Scientist: The target is a DUF1659 domain-containing protein from Acidaminococcaceae: MAAVMNVLKRSLNVSIARGEDADGNPVSKTYTYSNVKPDAEPAKMLAAGKALGSLFDNEVTGFVVVERSSLTEE

The starting binder is a nanobody, numbered sequentially rather than by an antibody scheme: EVQLVESGGGLVQPGRSLTLSCAASGFTVSNTAMGWYRQAPGKQRELVAASLDWLYLYADSVKGRFTISRDNAKNSIYLQMNSLRPEDTALYYCAAVLTRGGSFVKYWGQGTQVTVSS

Computed backbone of the complex, before any changes:
């Protein structure tokens, strides 16, 4: 019996540096780009994230793909 | 030559709507990271909305009220601004990021003024 994972939703999170808090700890703000295509290649997602990140004046501190998937039987 | 031309700004009453337009030349909007920014007097310029392909971003202060859109045939992007507040008063800019020589280069429009006042 085979299980199949189906991507239901994919989001790309781009984190942007926002200085430091009162204690000197680095602070970032995360922006979420919804509706990433389920079949998007990792390299294309990274390239898109870098292009979108360049719209900000502050340094990009990270990219994260968040995915929600279903499991069903084949 | 890359050019971005904003239009549609003006004086409006609180609660009303405006649509800003940004006509692009020298590149195609359909494959380009683009954004709307605003700068109020005495404040830092902030990214208000951005798009690339199917990806959209909005600043928290405008989410649910503003919508960015694209018309590939007119090579333009738009900002639909609903439920305007005095706090939305600012000079609004369109920008695009292009790759030149392996680096990102940001191009800016001249800006269009939006004033929300009674």
């Amino acid at each position: 019996m085979a299980a199949v994972m189906n991507v239901l939703k994919r989001s790309l999170n781009v984190s942007i540096a926002r200085g430091e808090d009162a204690d000197g700890n680095p602070v970032s703000k995360t922006y979420t780009y919804s509706n990433v295509k389920p079949d998007a290649e990792p390299a294309k997602m990274l390239a898109a994230g870098k292009a979108l990140g360049s719209l900000f004046d502050n340094e990009v501190t990270g990219f994260v793909v968040v995915e929600r998937s279903s499991l069903t039987e084949e | 030559e890359v050019q971005l031309v904003e239009s549609g700004g003006g004086l409006v009453q609180p609660g009303r709507s405006l649509t800003l337009s940004c006509a692009a030349s020298g590149f195609t909007v359909s494959n380009t990271a683009m954004g709307w920014y605003r700068q109020a007097p005495g404040k830092q310029r902030e990214l208000v909305a951005a798009s690339l392909d199917w990806l959209y971003l909005y600043a928290d202060s405008v989410k649910g009220r503003f919508t960015i859109s694209r018309d590939n045939a007119k090579n333009s992007i738009y900002l639909q601004m609903n439920s305007l507040r005095p706090e939305d008063t600012a000079l609004y800019y369109c920008a695009a990021v292009l790759t030149r020589g392996g680096s990102f280069v940001k191009y800016w429009g001249q800006g269009t003024q939006v004033t929300v006042s009674s």

Where does it sit?

Colleague: The structures and effects here are all computed predictions, plausible but untested by experiment. The nanobody covers a target helix bearing A48, K50, A51, L52, S54 and L55, followed by loop residues F56 and D57. Alongside lie the target's strand residues Y31 to S34 and its loop from N35 to K37.

Scientist: Binder A33, in CDR1, rests against target A51 and L55. How does A to Y at position 33 look for binding?

Colleague: Poor; predicted binding deteriorates. The mutant has no reliable pose, but tyrosine is probably too large to fit against the helix. The starting design remains the incumbent, our best so far.

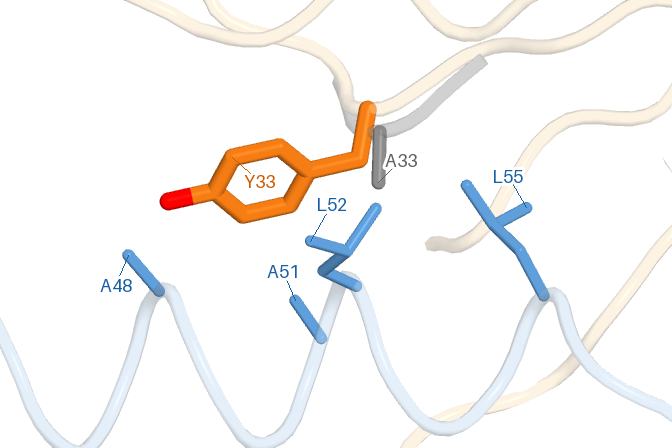
A to Y at binder position 33, with the old side chain gray, the new one orange, and target A48, A51, L52 and L55 blue. In every panel, a dashed line is a polar contact in that particular model; only those that persist from model to model count as bonds in the text.

Scientist: Binder Y56 grazes target T32 to S34. Binder K106 forms a salt bridge with target D57, touches target L55 and hydrogen-bonds to the target backbone at S54 and L55. Suppose someone swapped Y to R at position 56 and K to Q at position 106. An upgrade?

Colleague: No, a predicted downgrade, with uncertain contacts. Neutral glutamine cannot keep the salt bridge, though either mutation could be responsible.

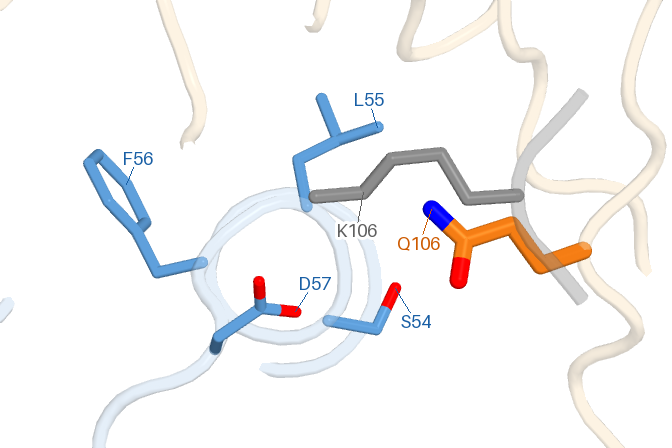
K to Q at binder position 106, with target S54, L55, F56 and D57.

Scientist: Binder S51 only brushes target L52. Would one anticipate weaker binding with S to I at position 51?

Colleague: No, comparable binding is expected, so the incumbent stays. Isoleucine hardly reaches the target either, which may explain the tie, although binder W54 loses contact with target V36.

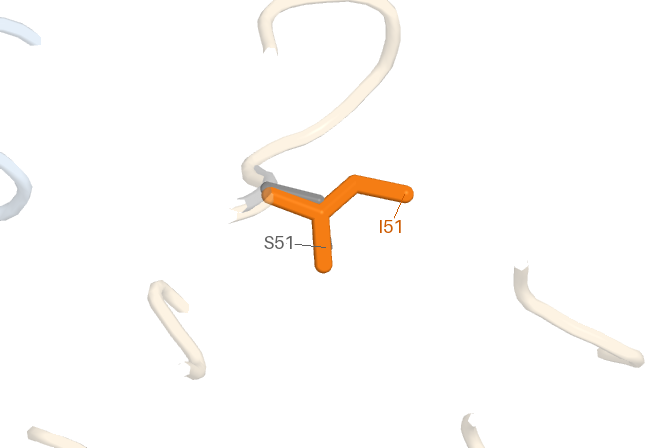
S to I at binder position 51, with no target residue near enough to draw.

Scientist: Binder L57 lies against target Y31, Y33 and F56. True or false: L to W at position 57 would outperform the incumbent.

Colleague: False, the two are predicted to tie, and leucine stays. Tryptophan keeps target Y31 and F56 but loses Y33, while binder L55 leaves target V36. The extra bulk seems to buy nothing.

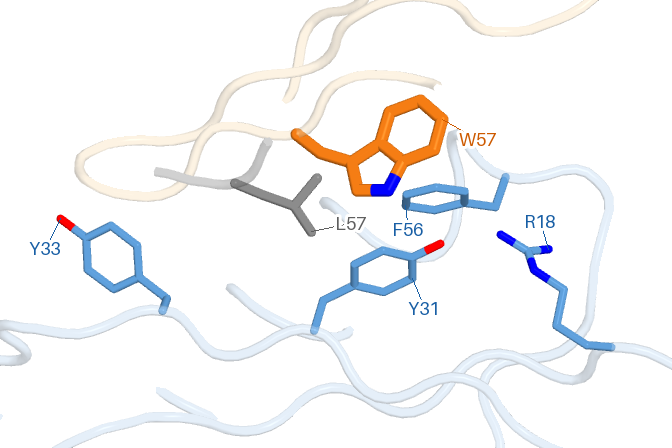
L to W at binder position 57, with target R18, Y31, Y33 and F56.

Scientist: Binder W54 covers target N35, V36 and K37 and hydrogen-bonds to the N35 backbone. With W to S at position 54, is binding tightened or loosened?

Colleague: Tightened, by the prediction, and this becomes the incumbent. Serine keeps that bond and adds one from its own backbone to target N35. Binder Y56 now settles against target S34 and N35, though binder L55 loses target Y33. A smaller residue may let CDR2 sit closer to the strand's end.

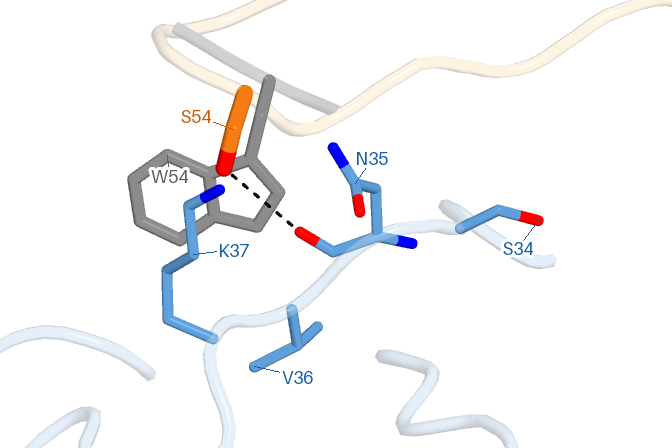
W to S at binder position 54, with target S34, N35, V36 and K37.

Scientist: Binder L57 now contacts target Y31 and Y33. How does L to I at position 57 look?

Colleague: Very poor; modelled binding deteriorates sharply, and no trustworthy pose emerges. Isoleucine matches leucine in size, so its branching next to the backbone is the likely problem.

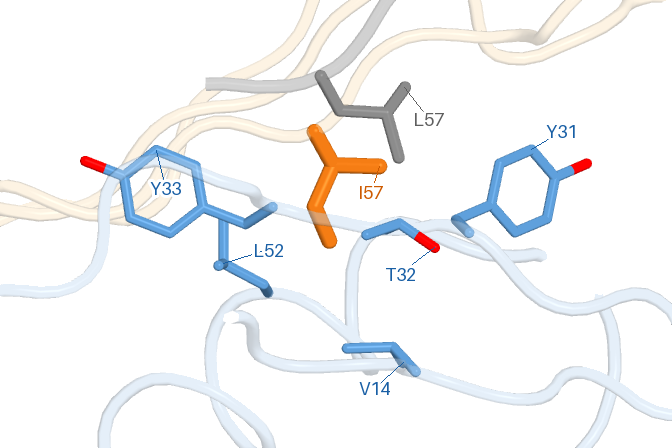
L to I at binder position 57, with target V14, Y31, T32, Y33 and L52.

Scientist: Binder A50 lightly touches target Y33 and L55. Suppose someone swapped A to L at position 50. Would that be an upgrade?

Colleague: No, a large predicted downgrade. The mutant cannot be placed with confidence, but alanine's light contact may mark a gap with room for little beyond a methyl group.

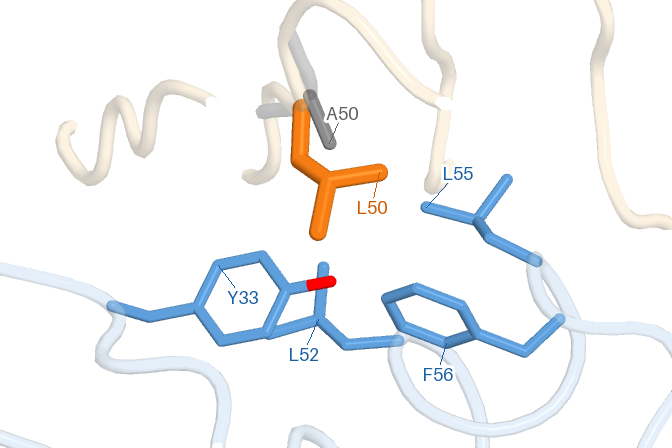
A to L at binder position 50, laid onto the earlier design's pose, with target Y33, L52, L55 and F56.

Scientist: Binder L52 sits against target A48 and L52. Would one anticipate weaker binding with L to T at position 52?

Colleague: Yes, far weaker binding is predicted. The new contacts are unresolved, but shorter, more polar threonine presumably covers this hydrophobic face of the helix poorly.

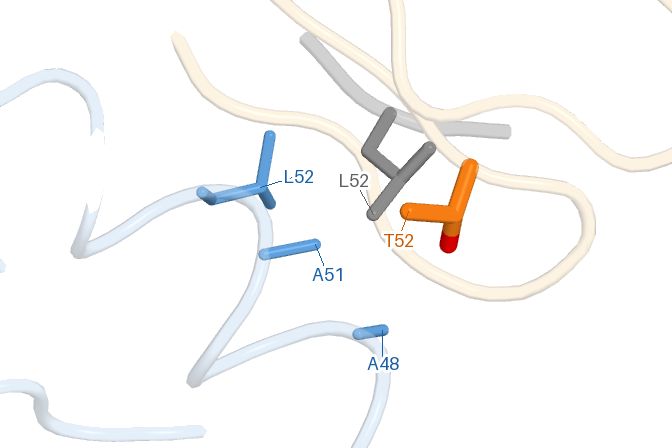
L to T at binder position 52, with target A48, A51 and L52.

Scientist: Binder V97, in CDR3, meets target S54 and L55. True or false: V to Y at position 97 would outperform the incumbent.

Colleague: False, it is predicted to underperform badly. There is no dependable pose; a large ring probably crowds the helix where compact valine fits.

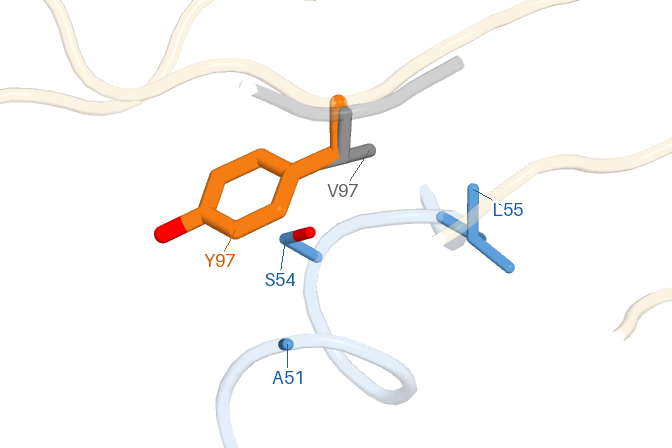
V to Y at binder position 97, with target A51, S54 and L55.

Scientist: Binder S51 still just skims target L52. With S to F at position 51, is binding tightened or loosened?

Colleague: Loosened, in the model. Phenylalanine makes the same marginal contact, so the contacts do not explain the loss.

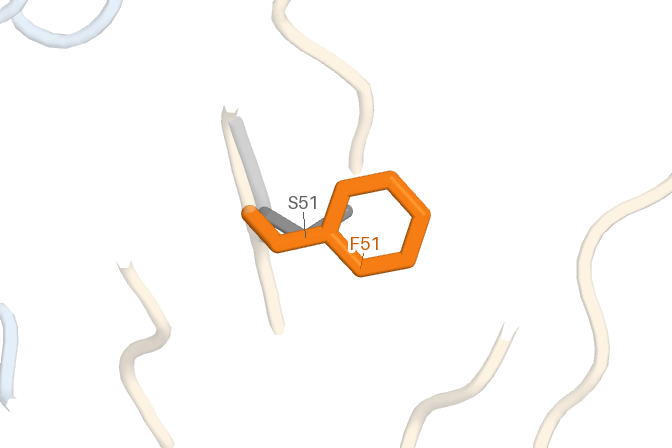
S to F at binder position 51, with no target residue near enough to draw.

Scientist: Binder K106 pairs with target D57, and both touches target L55 and hydrogen-bonds to its backbone. How does K to R at position 106 look?

Colleague: Promising: predicted binding improves, and arginine is carried forward. It keeps the salt bridge and the packing, while its hydrogen bonds go to the backbone of target S54 and F56. Its broad guanidinium group probably bridges the acid and the carbonyls at the helix end better than lysine's single amine.

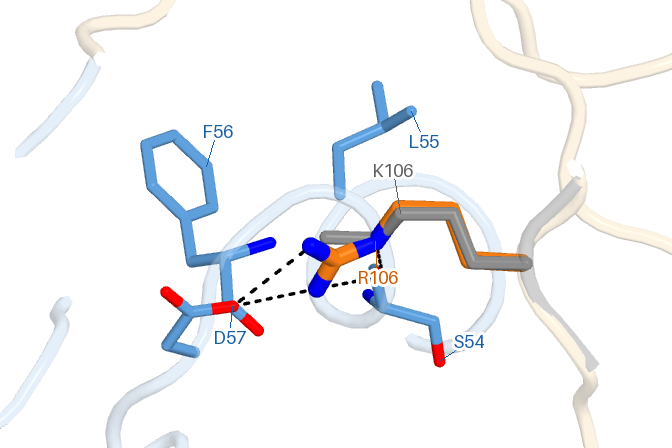
K to R at binder position 106, with target S54, L55, F56 and D57.

Scientist: Binder M34 scarcely reaches target L55. Suppose someone swapped M to V at position 34. An upgrade?

Colleague: No, more of a wash in the prediction, so methionine stays. Valine's contact is just as faint, suggesting that neither side chain contributes much to the interface.

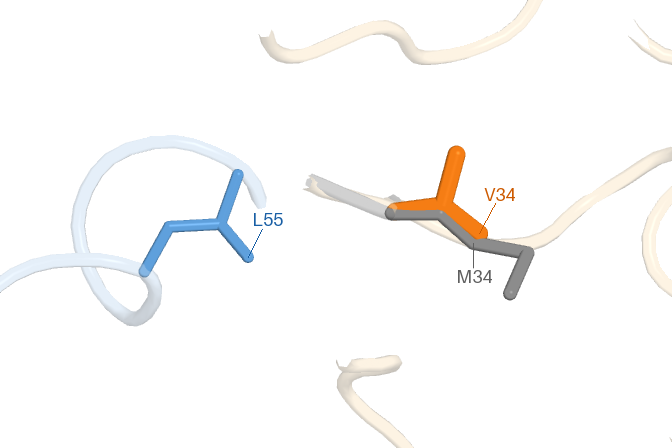
M to V at binder position 34, with target L55.

Scientist: Binder G35 also grazes target L55. Would one anticipate weaker binding with G to L at position 35?

Colleague: Yes, much weaker binding is expected, with no clear pose. Glycine has no side chain, and may be leaving room that target L55 needs.

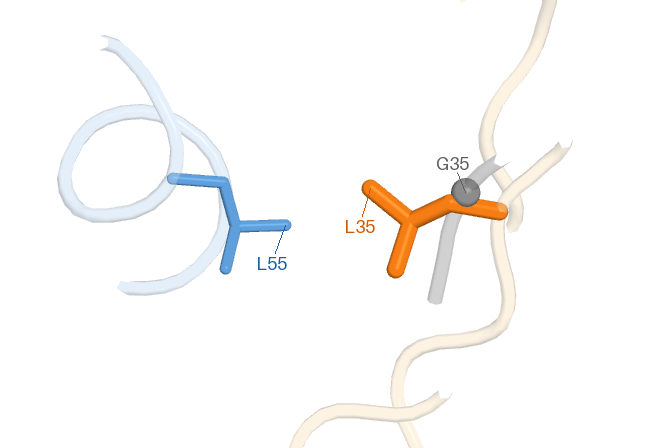
G to L at binder position 35, with target L55.

Scientist: Binder Y56 lies on target S34 and N35, sharing a backbone-to-backbone hydrogen bond with S34. True or false: Y to I at position 56 would outperform the incumbent.

Colleague: False, its computed binding is far worse. The backbone bond survives and binder L55 regains target Y33, but the packing against target S34 and N35 disappears. The flat ring seems to provide a surface that isoleucine cannot.

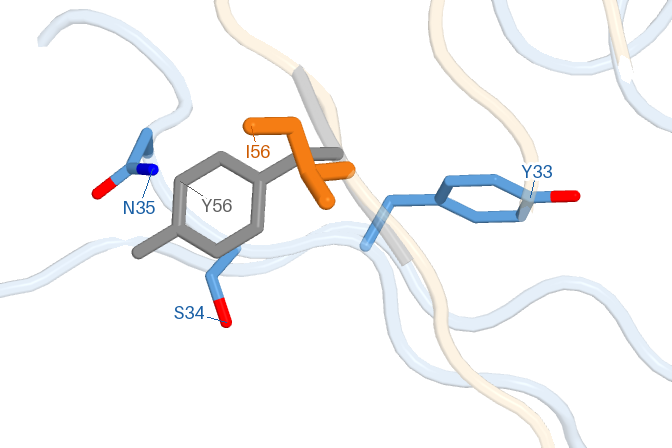
Y to I at binder position 56, with target Y33, S34 and N35.

Scientist: Binder S54 hydrogen-bonds to target N35 through both side chain and backbone. With S to D at position 54, is binding tightened or loosened?

Colleague: Loosened, as modelled. Aspartate keeps the bond from its own backbone but loses the one to the target's backbone, plausibly because it lacks serine's hydroxyl donor.

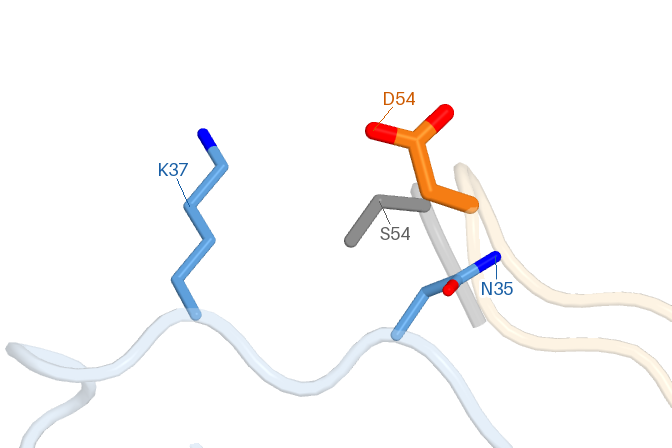
S to D at binder position 54, with target N35 and K37.

Scientist: Binder R106 pairs with target D57, touches target L55 and bonds to the target backbone at S54 and F56. How does R to W at position 106 look?

Colleague: Very poor; predicted binding falls steeply, and the pose is uncertain. Tryptophan has no positive charge and fewer hydrogen-bond donors, so it probably cannot sustain that network.

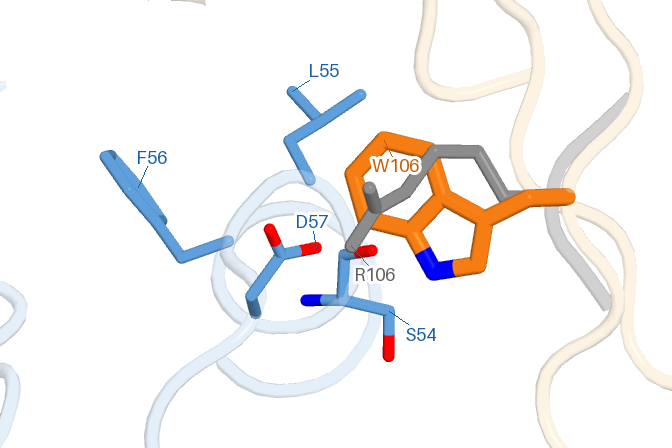
R to W at binder position 106, laid onto the earlier design's pose, with target S54, L55, F56 and D57.

Scientist: Binder L55 rests on target V36. Suppose someone swapped L to M at position 55. Would that be an upgrade?

Colleague: Yes, a predicted upgrade, and the mutant becomes the incumbent. Methionine keeps target V36 and also reaches target L52. Its longer, flexible chain may fit better between these hydrophobic residues.

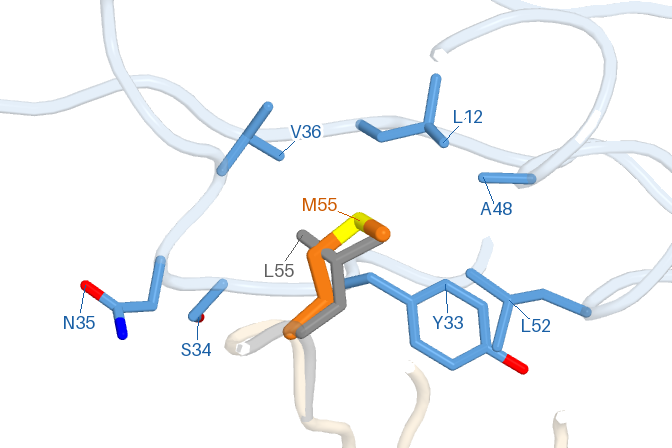
L to M at binder position 55, with target residues including L12, Y33, V36, A48 and L52.

Scientist: Binder S51 brushes target L52, and binder L57 contacts target Y31 and Y33. Would one anticipate weaker binding with S to R at position 51 plus L to M at position 57?

Colleague: No, better binding is predicted, and both are kept. Arginine remains peripheral, while binder M57 holds both tyrosines and adds target T32. Binder M55 loses target L52. An unbranched chain at 57 may follow the strand more closely, but neither mutation can be credited alone.

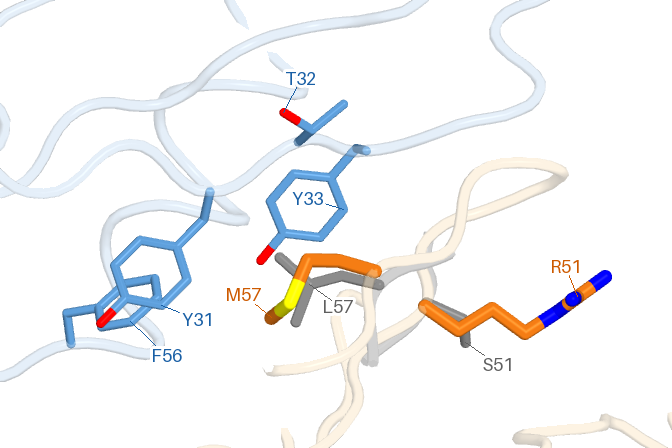
L to M at binder position 57 and S to R at position 51, with target Y31, T32, Y33 and F56.

Scientist: Binder Y56 still covers target S34 and N35, and binder F104 covers target K50, A51 and S54. True or false: Y to L at position 56 with F to P at position 104 would outperform the incumbent.

Colleague: False, it is expected to underperform. Leucine hydrogen-bonds to target S34 through its backbone but loses the ring's packing, and proline touches only target S54. Binder M55 gains target A48, while binder S54 loses the bond from its backbone to target N35. Removing either ring could account for the decline.

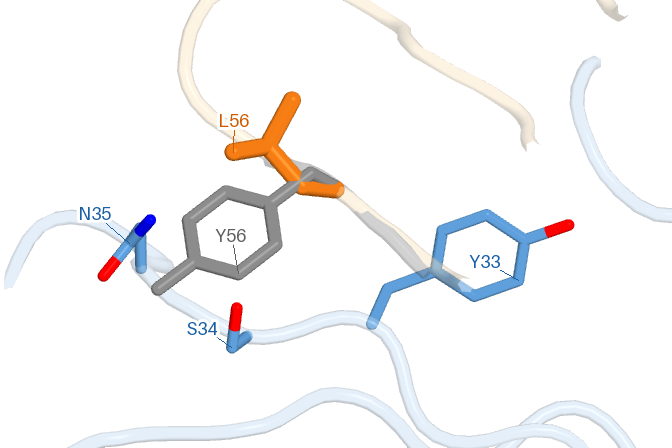
Y to L at binder position 56, with target Y33, S34 and N35.

Scientist: Which design comes out best overall?

Colleague: The one carrying R51, S54, M55, M57 and R106. It has a confidently modelled interface and is predicted to bind far better than the start: EVQLVESGGGLVQPGRSLTLSCAASGFTVSNTAMGWYRQAPGKQRELVAARLDSMYMYADSVKGRFTISRDNAKNSIYLQMNSLRPEDTALYYCAAVLTRGGSFVRYWGQGTQVTVSS

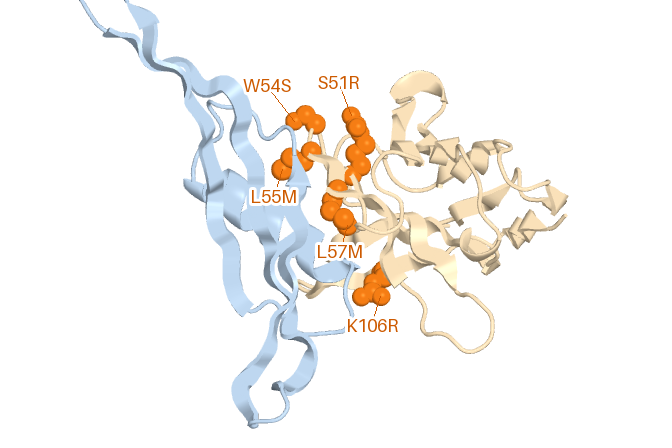
The whole final complex, with the target pale blue, the binder pale orange and side chains that differ from the start as orange spheres.

Scientist: So what does this target want from a binder?

Colleague: Against the target's helix and the adjoining F56, the predictions favor a close-fitting, largely hydrophobic surface. On the binder, that means small A33, G35 and A50, compact V97 and leucine at 52. Binder Y37, L47 and F104 complete that surface, though no mutant isolates their roles. At the helix end, arginine is favored at binder position 106, engaging both target D57 and the nearby backbone.

Along the target's strand and loop, the predictions favor a small hydrogen-bond donor at binder position 54, tyrosine at 56, and flexible methionine at 55 and possibly 57, where it comes paired with R51. They disfavor bulk at binder positions 33, 35, 50 and 97, phenylalanine at 51, threonine at 52, aspartate at 54, isoleucine at 56 or 57, and loss of the positive charge at 106.